# Side-chain swaps in a minibinder against FtsY

The target was the bacterial signal recognition particle receptor FtsY.

Target sequence: MASTRQALGGEINATLSGALDEKAWERLEEALIVADVGAATTASVVASLEAAASTGEARGGEALSERLIALLADSTRVGEARIDIRSRPAVIMVVGVNGTGKTTTAGKLAWHLRNELGCTVLLAACDTYRAAAAEQLGAWARRAECELVAAEQGSDPGAVAFEAMAQARRTGADMVVVDTAGRLHTQTDLMAELGKVRRVLGRALPGAPHETLLTLDATTGQNGLVQARQFVEAAGVSGVVMTKLDGTARGGIALAIAGELGLPVKLIGVGESLEDLRPFDADDFARALIAPA

Starting binder: MFDYDYEDLSREELYEIFREFFEASLARARREGGSPEEAMERAEWQIRILFDVNDEKVREVFNEVRREVRREIRRAE

Co-folded model of the target and the binder:
């Protein structure tokens, strides 16, 4: 992944340093498409960069490269970048299909909220469908020194959400992080269950959940957008967590998510370690996306 | 607990707040034997979660403070 991204970044920078003829712009377009930036975003960015080059606003390969970074970064700046933790408790619902790293993301997020912000965090194991879900989240709760509310497999996830909110009020927790099912018998069943969990949270605390974070696996590329639209329609998604960015050259999908869904990317996963779950920063991300080898 | 409503803050007020995040993180690292780079990452994590860096004012001030603190760390080496 990193070496493939570095090879693309090298090609982009070499193109911008050379003669800027029609073939150079075509090569740039191709490189961005290979990075999975998306056709519409690519066209807009290349047109803007070409205009900047023709007017003399950006002269030389380095200036053009910096302009490209700024254009890519700007294309991701939609909505609010922060996670809304202004309420007490602040309630974060994590949604996504199985395999996108949802439970791991919930656990890592809880750890960071506790260790970086000093928050008391309660984890709610609202995935009562997958046999190992509560145990997996429980391991994270122990590691992050967070409380856990869970129930037996097959239990009503709404009841788990209700108890989590009651316990958070009782103990004065700063945060509730809710892990949800990523698969049931049908997509319709999943969306109905997510809606139920969401409604229970909102009845317990008006305005909750304050964030609904959708986990997307960056390695799925454009297929992740199709899945994302379904969750947006059903669950009221407020932001995206891009996981497994270390496993793909297709990191440009973050730009497509912002441009096509109008959703902020708020967190990124770039590896398996705790420190590899990071807040999204548009400038740092865009620079990393096109960095030379 | 971090509950910031920054919409009414001036650039100078944001600057002072962001300086406090970085200075606190660096002080903690000195006490606990952490590296300045780890301290920088901690403060950046905190600010990006608590403040909307998509907002131009917030972003410009954050980047200014970030640059200044990095220069201060390099000079101390």
């Amino acid at each position: 992944m990193a070496s493939t991204r570095q090879a693309l970044g090298g090609e982009i920078n070499a193109t911008l340093s050379g003669a800027l003829d029609e073939k150079a712009w075509e090569r740039l377009e191709e490189a961005l498409i290979v990075a999975d930036v998306g056709a519409a975003t690519t066209a807009s960015v290349v047109a803007s960069l070409e205009a900047a080059a023709s007017t003399g606003e950006a002269r030389g390969g380095e200036a053009l490269s910096e302009r490209l970074i700024a254009l890519l970064a700007d294309s991701t700046r939609v909505g609010e970048a922060r996670i809304d933790i202004r309420s007490r408790p602040a309630v974060i619902m994590v949604v996504g299909v199985n395999g996108t790293g949802k439970t791991t993301t919930a656990g890592k997020l809880a750890w960071h909220l506790r260790n970086e912000l000093g928050c008391t965090v309660l984890l709610a194991a609202c995935d009562t469908y997958r046999a190992a879900a509560a145990e997996q989240l429980g391991a994270w709760a122990r590691r992050a020194e967070c409380e856990l509310v869970a129930a037996e497999q097959g239990s009503d996830p709404g009841a788990v959400a209700f108890e989590a909110m009651a316990q958070a009020r009782r103990t004065g927790a700063d945060m509730v992080v809710v892990d949800t099912a990523g698969r049931l018998h049908t997509q319709t069943d999943l969306m109905a269950e997510l809606g139920k969990v969401r409604r229970v949270l909102g009845r317990a605390l008006p305005g909750a959940p304050h964030e609904t974070l959708l986990t997307l696996d960056a390695t799925t590329g454009q297929n992740g957008l199709v899945q994302a639209r379904q969750f947006v329609e059903a669950a009221g998604v407020s932001g995206v967590v891009m996981t497994k960015l270390d496993g793909t050259a297709r990191g440009g999908i973050a730009l497509a998510i912002a441009g096509e869904l109008g959703l902020p990317v708020k967190l990124i996963g770039v590896g398996e370690s705790l420190e590899d779950l990071r807040p999204f920063d548009a400038d740092d991300f865009a620079r990393a996306l096109i960095a030379p080898a | 607990m971090f509950d910031y409503d920054y919409e009414d803050l001036s650039r100078e007020e944001l600057y002072e707040i962001f300086r406090e995040f970085f200075e606190a993180s660096l002080a903690r690292a000195r006490r606990e034997g952490g590296s300045p780079e780890e301290a920088m990452e901690r403060a950046e994590w905190q600010i990006r979660i608590l403040f909307d860096v998509n907002d131009e004012k917030v972003r410009e001030v954050f980047n200014e403070v970030r640059r200044e603190v990095r220069r201060e760390i390099r000079r101390a080496e």

Every structure and outcome here came from a prediction model, and binding was never measured.

## R28M, R48V and R59K

Together, R28M, R48V and R59K were predicted to destabilize the complex severely. The binder's Arg48 had formed salt bridges with target Asp281 and Asp284, which valine cannot make. With no reliable placement for the variant, however, no single swap could be blamed.

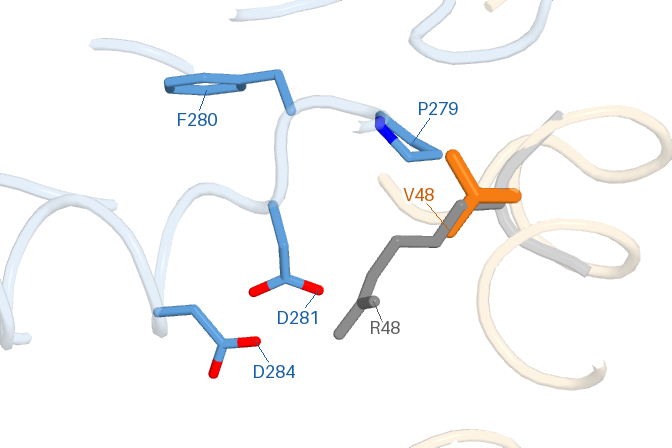
R48V overlaid on the parent's pose near target Pro279, Asp281 and Asp284, with the old side chain gray, the new orange and target residues blue. Throughout, dashed lines are the polar contacts of just the one model drawn; the description keeps to bonds found in a majority of the models.

## D52W

D52W scored below the parent sequence, still the starting binder. The binder's loop residue Asp52 had hydrogen-bonded to the backbone of target Ala81. Tryptophan lay against target Gly79 and Glu80 without that bond, and the binder's Asn54 lost its bond to Gly79. The bulky ring probably disturbed the fit between the loops.

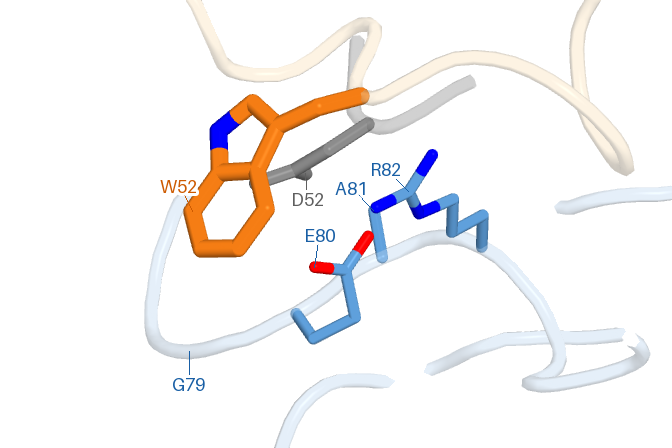
D52W beside target Gly79, Glu80, Ala81 and Arg82.

## R42Q, I49T and L50F

The calculation strongly disfavored R42Q, I49T and L50F, all in helix 2. The binder's Arg42 had paired with target Glu116, while its Ile49 and Leu50 covered target Ile83, Ile85 and Leu117 between them. Losing charge and hydrophobic fit together may have been too much, but the model found no trustworthy arrangement to inspect.

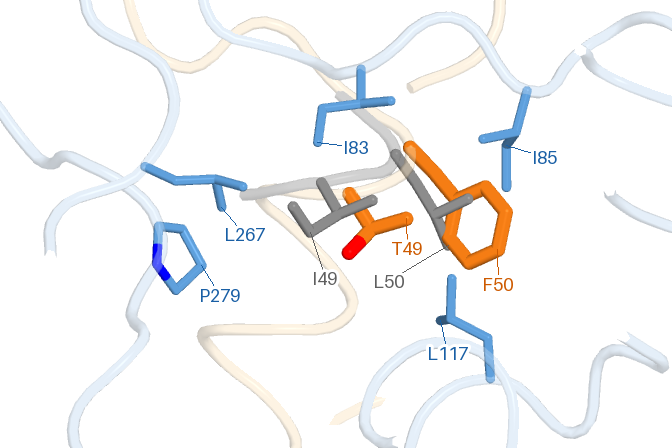
I49T and L50F overlaid on the parent's pose near target Ile83, Ile85 and Leu117.

## R48F

R48F, in helix 2, was predicted to boost binding. The ring gave up arginine's salt bridges to target Asp281 and Asp284, kept contact with Pro279 and Asp281, and reached Phe280. The binder's Trp45 also gained a hydrogen bond to target His112, and its Glu41 a salt bridge to target Arg278. Nonpolar packing here was apparently worth more than exposed ion pairs. This variant became the parent sequence.

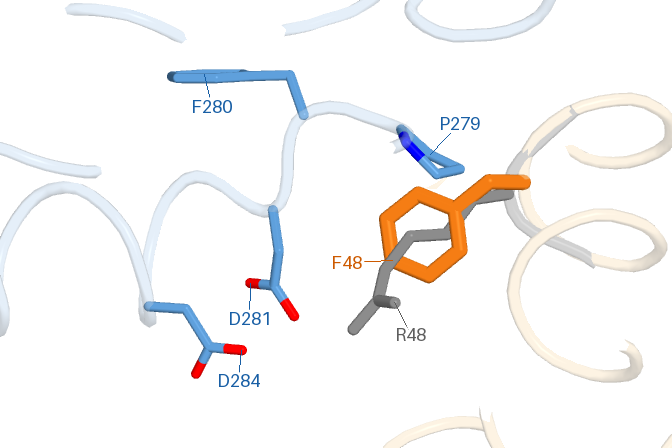
R48F with target Pro279, Phe280, Asp281 and Asp284.

## I49L, F62Y and N63R

Adding I49L, F62Y and N63R was expected to help. The binder's Leu49 kept target Ile83 and Leu117 and traded Ile85 for Leu113. In helix 3, its Arg63 made a salt bridge with target Asp283, which asparagine had only grazed, and its Tyr62 brushed target Asp281. Both hydrophobic fit and charge pairing could have contributed, and all three swaps were carried forward.

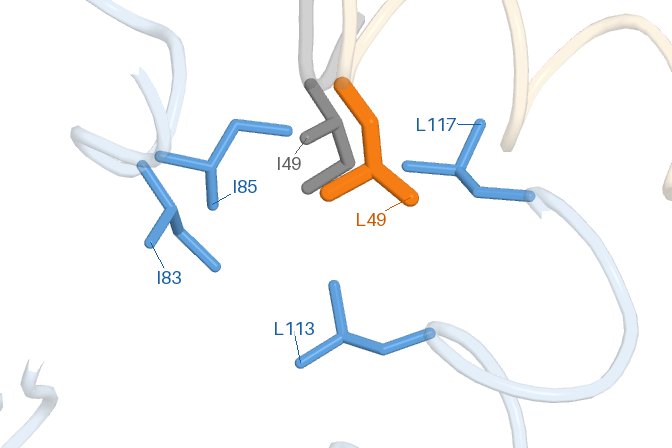
I49L among target Ile83, Ile85, Leu113 and Leu117.

## F2L

F2L left predicted binding essentially unchanged. The binder's Phe2, in the N-terminal loop, had only skimmed target Leu117, and leucine made no lasting contact, so little seemed at stake. The parent sequence was kept.

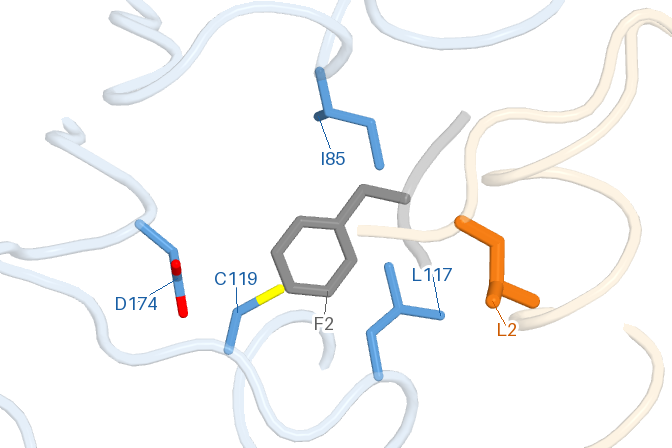
F2L near target Ile85, Leu117, Cys119 and Asp174.

## F48K, N54W and R59N

A variant with F48K, N54W and R59N was predicted to diminish binding. The binder's Lys48 paired with target Asp281 but lost Phe280. Its Trp54 reached target Phe280 and Ala282 but lacked asparagine's hydrogen bond to the Gly79 backbone. Its Asn59 exchanged a position near the like-charged target Arg77 for a hydrogen bond to Asp283. The new contacts apparently did not make up for the losses.

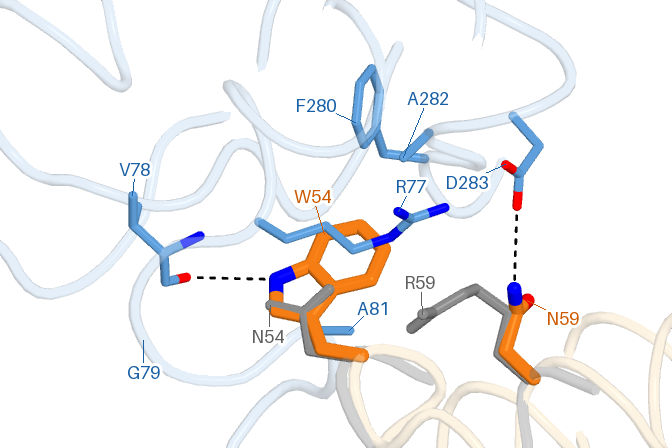
N54W and R59N with target Arg77, Val78, Gly79, Phe280 and Asp283.

## M1L, R42H and W45N

M1L, R42H and W45N scored far below the parent sequence, and the binder docked differently. Its Trp45 had filled a site formed by target His112, Glu116, Leu267 and Leu277 through Pro279. Asparagine made no persistent contact, and the binder's Leu1 moved in instead. Binder His42 bonded to target Asp174, whereas arginine had paired with Glu116. Removing the indole was a plausible cause, though it was not tested alone.

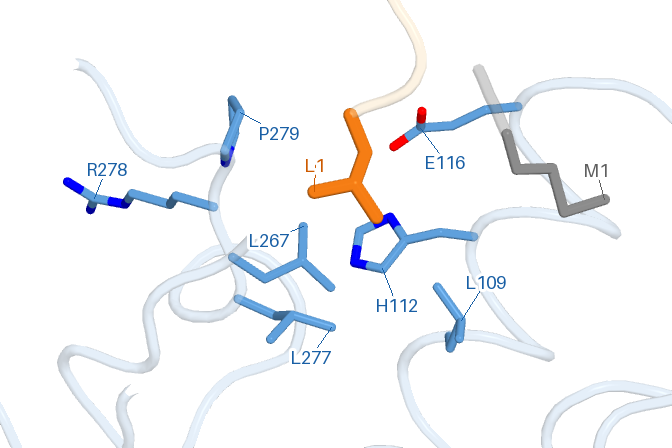
M1L, with the old binder overlaid on the new pose, near target His112, Leu267, Leu277 and Pro279.

## F51Q, D52I and N54F

The loop swaps F51Q, D52I and N54F were expected to hurt badly, and they too changed the pose. The binder's Asp52 and Asn54 had hydrogen-bonded to the backbone of target Val78, Gly79 and Ala81. Now its Ile52 sat against target Ile83, Leu267 and Pro279, its Gln51 met Pro279, and its Phe54 only glanced off Arg82. Without its polar groups, the loop seemed to prefer a more hydrophobic patch.

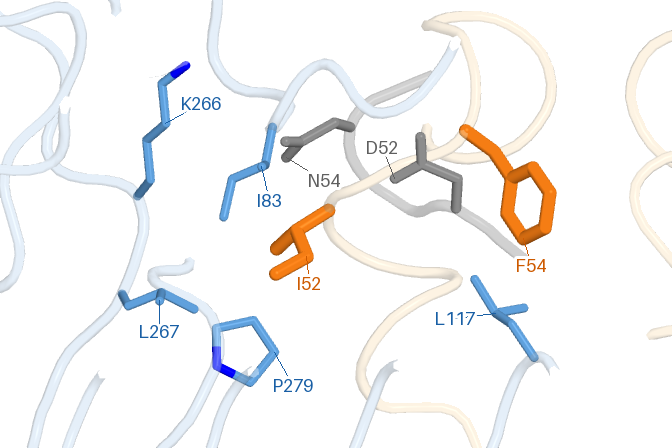
D52I and N54F, with the old binder overlaid on the new pose, near target Ile83, Leu267 and Pro279.

## D3N, L49V and R63Q

With D3N, L49V and R63Q, the complex was predicted to be far less stable. The swaps removed the charges that paired binder Asp3 with target Arg82 and binder Arg63 with target Asp283, and shortened a central hydrophobic side chain. Any of these could have mattered, since the docking was too uncertain to interpret.

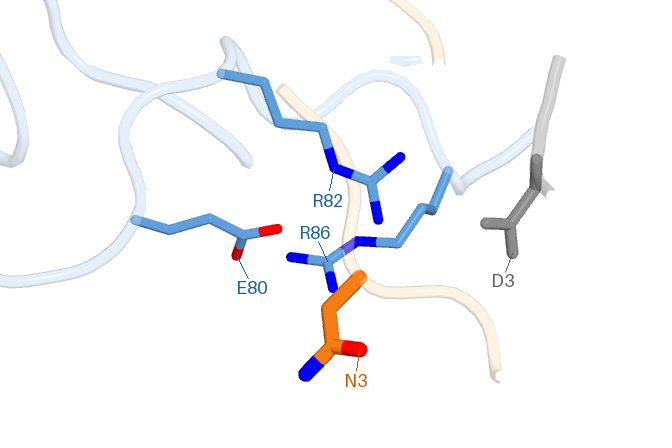
D3N overlaid on the parent's pose near target Glu80, Arg82 and Arg86.

## D52N

D52N scored level with the parent sequence and was not adopted. Asparagine kept the hydrogen bond to the target's Ala81 backbone and removed the like charge beside Glu80. Given the tryptophan result, small size and hydrogen bonding appeared to matter more here than charge.

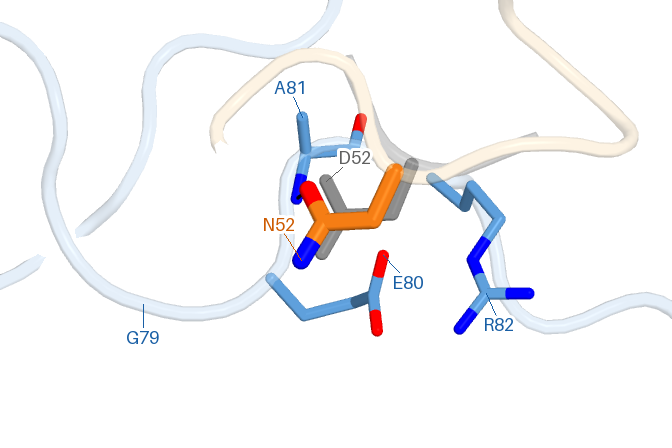
D52N beside target Gly79, Glu80, Ala81 and Arg82.

## L50D

The calculation disfavored L50D. The binder's backbone still hydrogen-bonded to target Arg82, but aspartate lost leucine's contact with Leu117, and the neighboring binder Leu49 came away from target Leu113. A short, charged side chain probably suited this hydrophobic patch poorly.

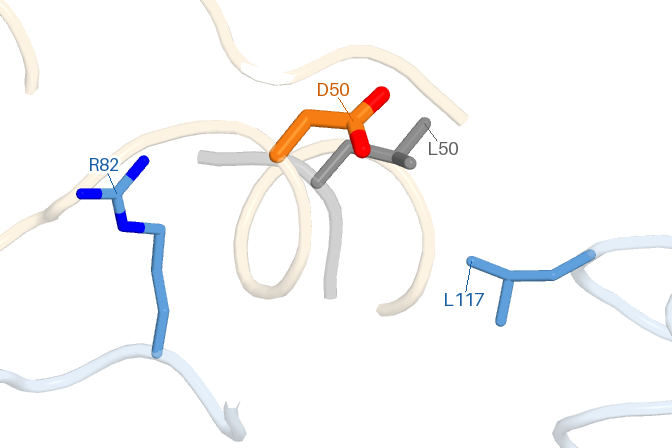
L50D with target Arg82 and Leu117.

## E44N, W45Y and F51E

Combining E44N, W45Y and F51E was predicted to diminish binding sharply. The swaps removed the charge that paired binder Glu44 with target Arg278, shrank the ring at binder position 45, and made the peripheral binder Phe51 acidic. The smaller ring may have underfilled the site beside target His112, but no dependable model emerged to show it.

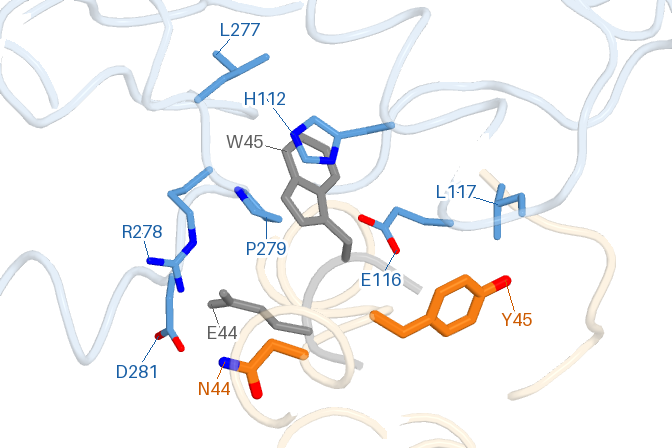
W45Y and E44N overlaid on the parent's pose near target His112, Arg278 and Pro279.

## E38Q

E38Q was expected neither to help nor to hurt, and it was not kept. At this position in the binder's helix 2, neither side chain engaged the target consistently.

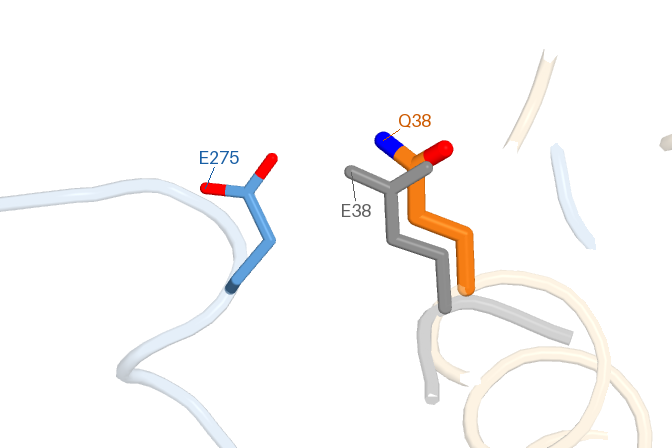
E38Q near target Glu275.

## E41M, Q46L and L50Y

E41M, Q46L and L50Y together scored about the same as the parent sequence, which stayed in place. The binder's Met41 traded a salt bridge with target Arg278 for nonpolar contact with His112, Glu275 and Arg278. Its Leu46 lost glutamine's hydrogen bond to the target's Glu116 backbone, while its Tyr50 preserved the contact with target Leu117. Gains and losses may have cancelled.

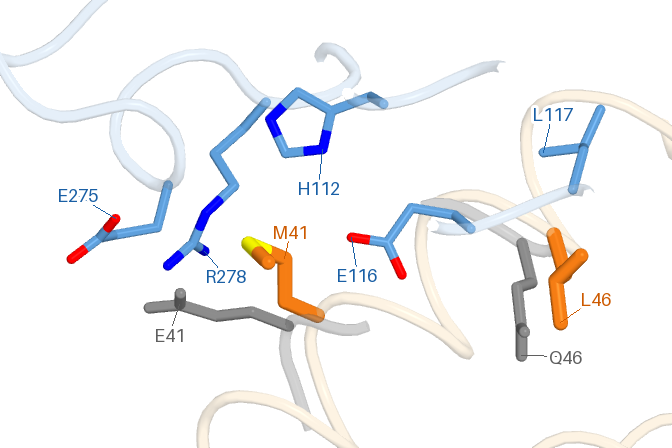
E41M and Q46L with target His112, Glu116, Leu117, Glu275 and Arg278.

## Q46L

Alone, Q46L had no appreciable effect on predicted binding and was not retained. Leucine still rested against target Glu116 but lost the bond to its backbone and the contact with Leu117, suggesting that both were dispensable.

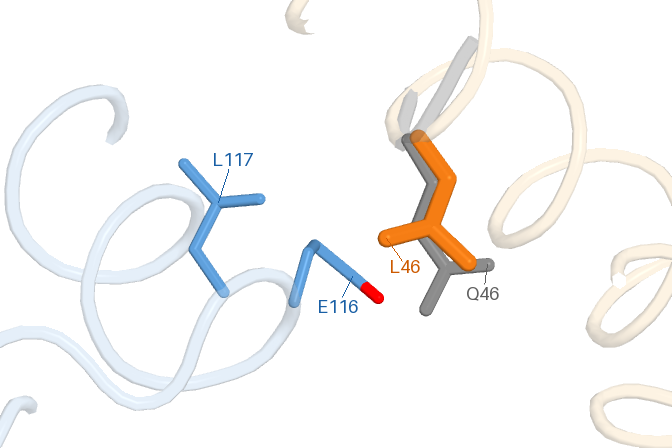
Q46L beside target Glu116 and Leu117.

## The resulting design

The best design carried R48F, I49L, F62Y and N63R. It scored far above the starting binder, with a confidently modelled interface.

Final binder: MFDYDYEDLSREELYEIFREFFEASLARARREGGSPEEAMERAEWQIFLLFDVNDEKVREVYREVRREVRREIRRAE

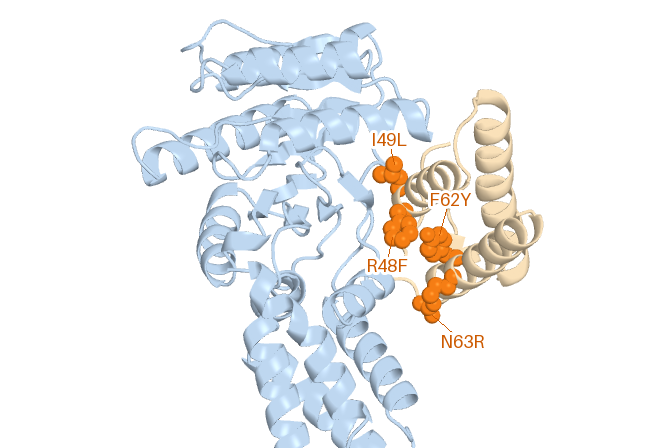
The whole final complex, with the target pale blue, the binder pale orange and side chains differing from the start as orange spheres.

## What FtsY wants from a binder

The predictions favored a hydrophobic center on the binder's helix 2: Trp45 between target His112 and Pro279, Phe48 over target Pro279 and Phe280, Leu49 against target Ile83, Leu113 and Leu117, and a largely nonpolar residue at position 50 covering target Leu117. In the following loop, they favored small polar side chains at binder positions 52 and 54 that hydrogen-bond to the target backbone.

Around the rim, the preferred model paired binder Asp3 with target Arg82, binder Arg42 with target Glu116, binder Glu44 with target Arg278, and binder Arg63 and Arg66 with target Asp283, Asp281 and Asp284. The evidence was firmest for positions 48, 50 and 52, since the other key residues were changed only in combination or not at all. Binder positions 2, 38 and 46 tolerated the swaps tried.

The calculations argued against an acid at binder position 50, bulk at 52 and a return to arginine at 48. More tentatively, they disfavored shrinking the side chain at 45 or 49.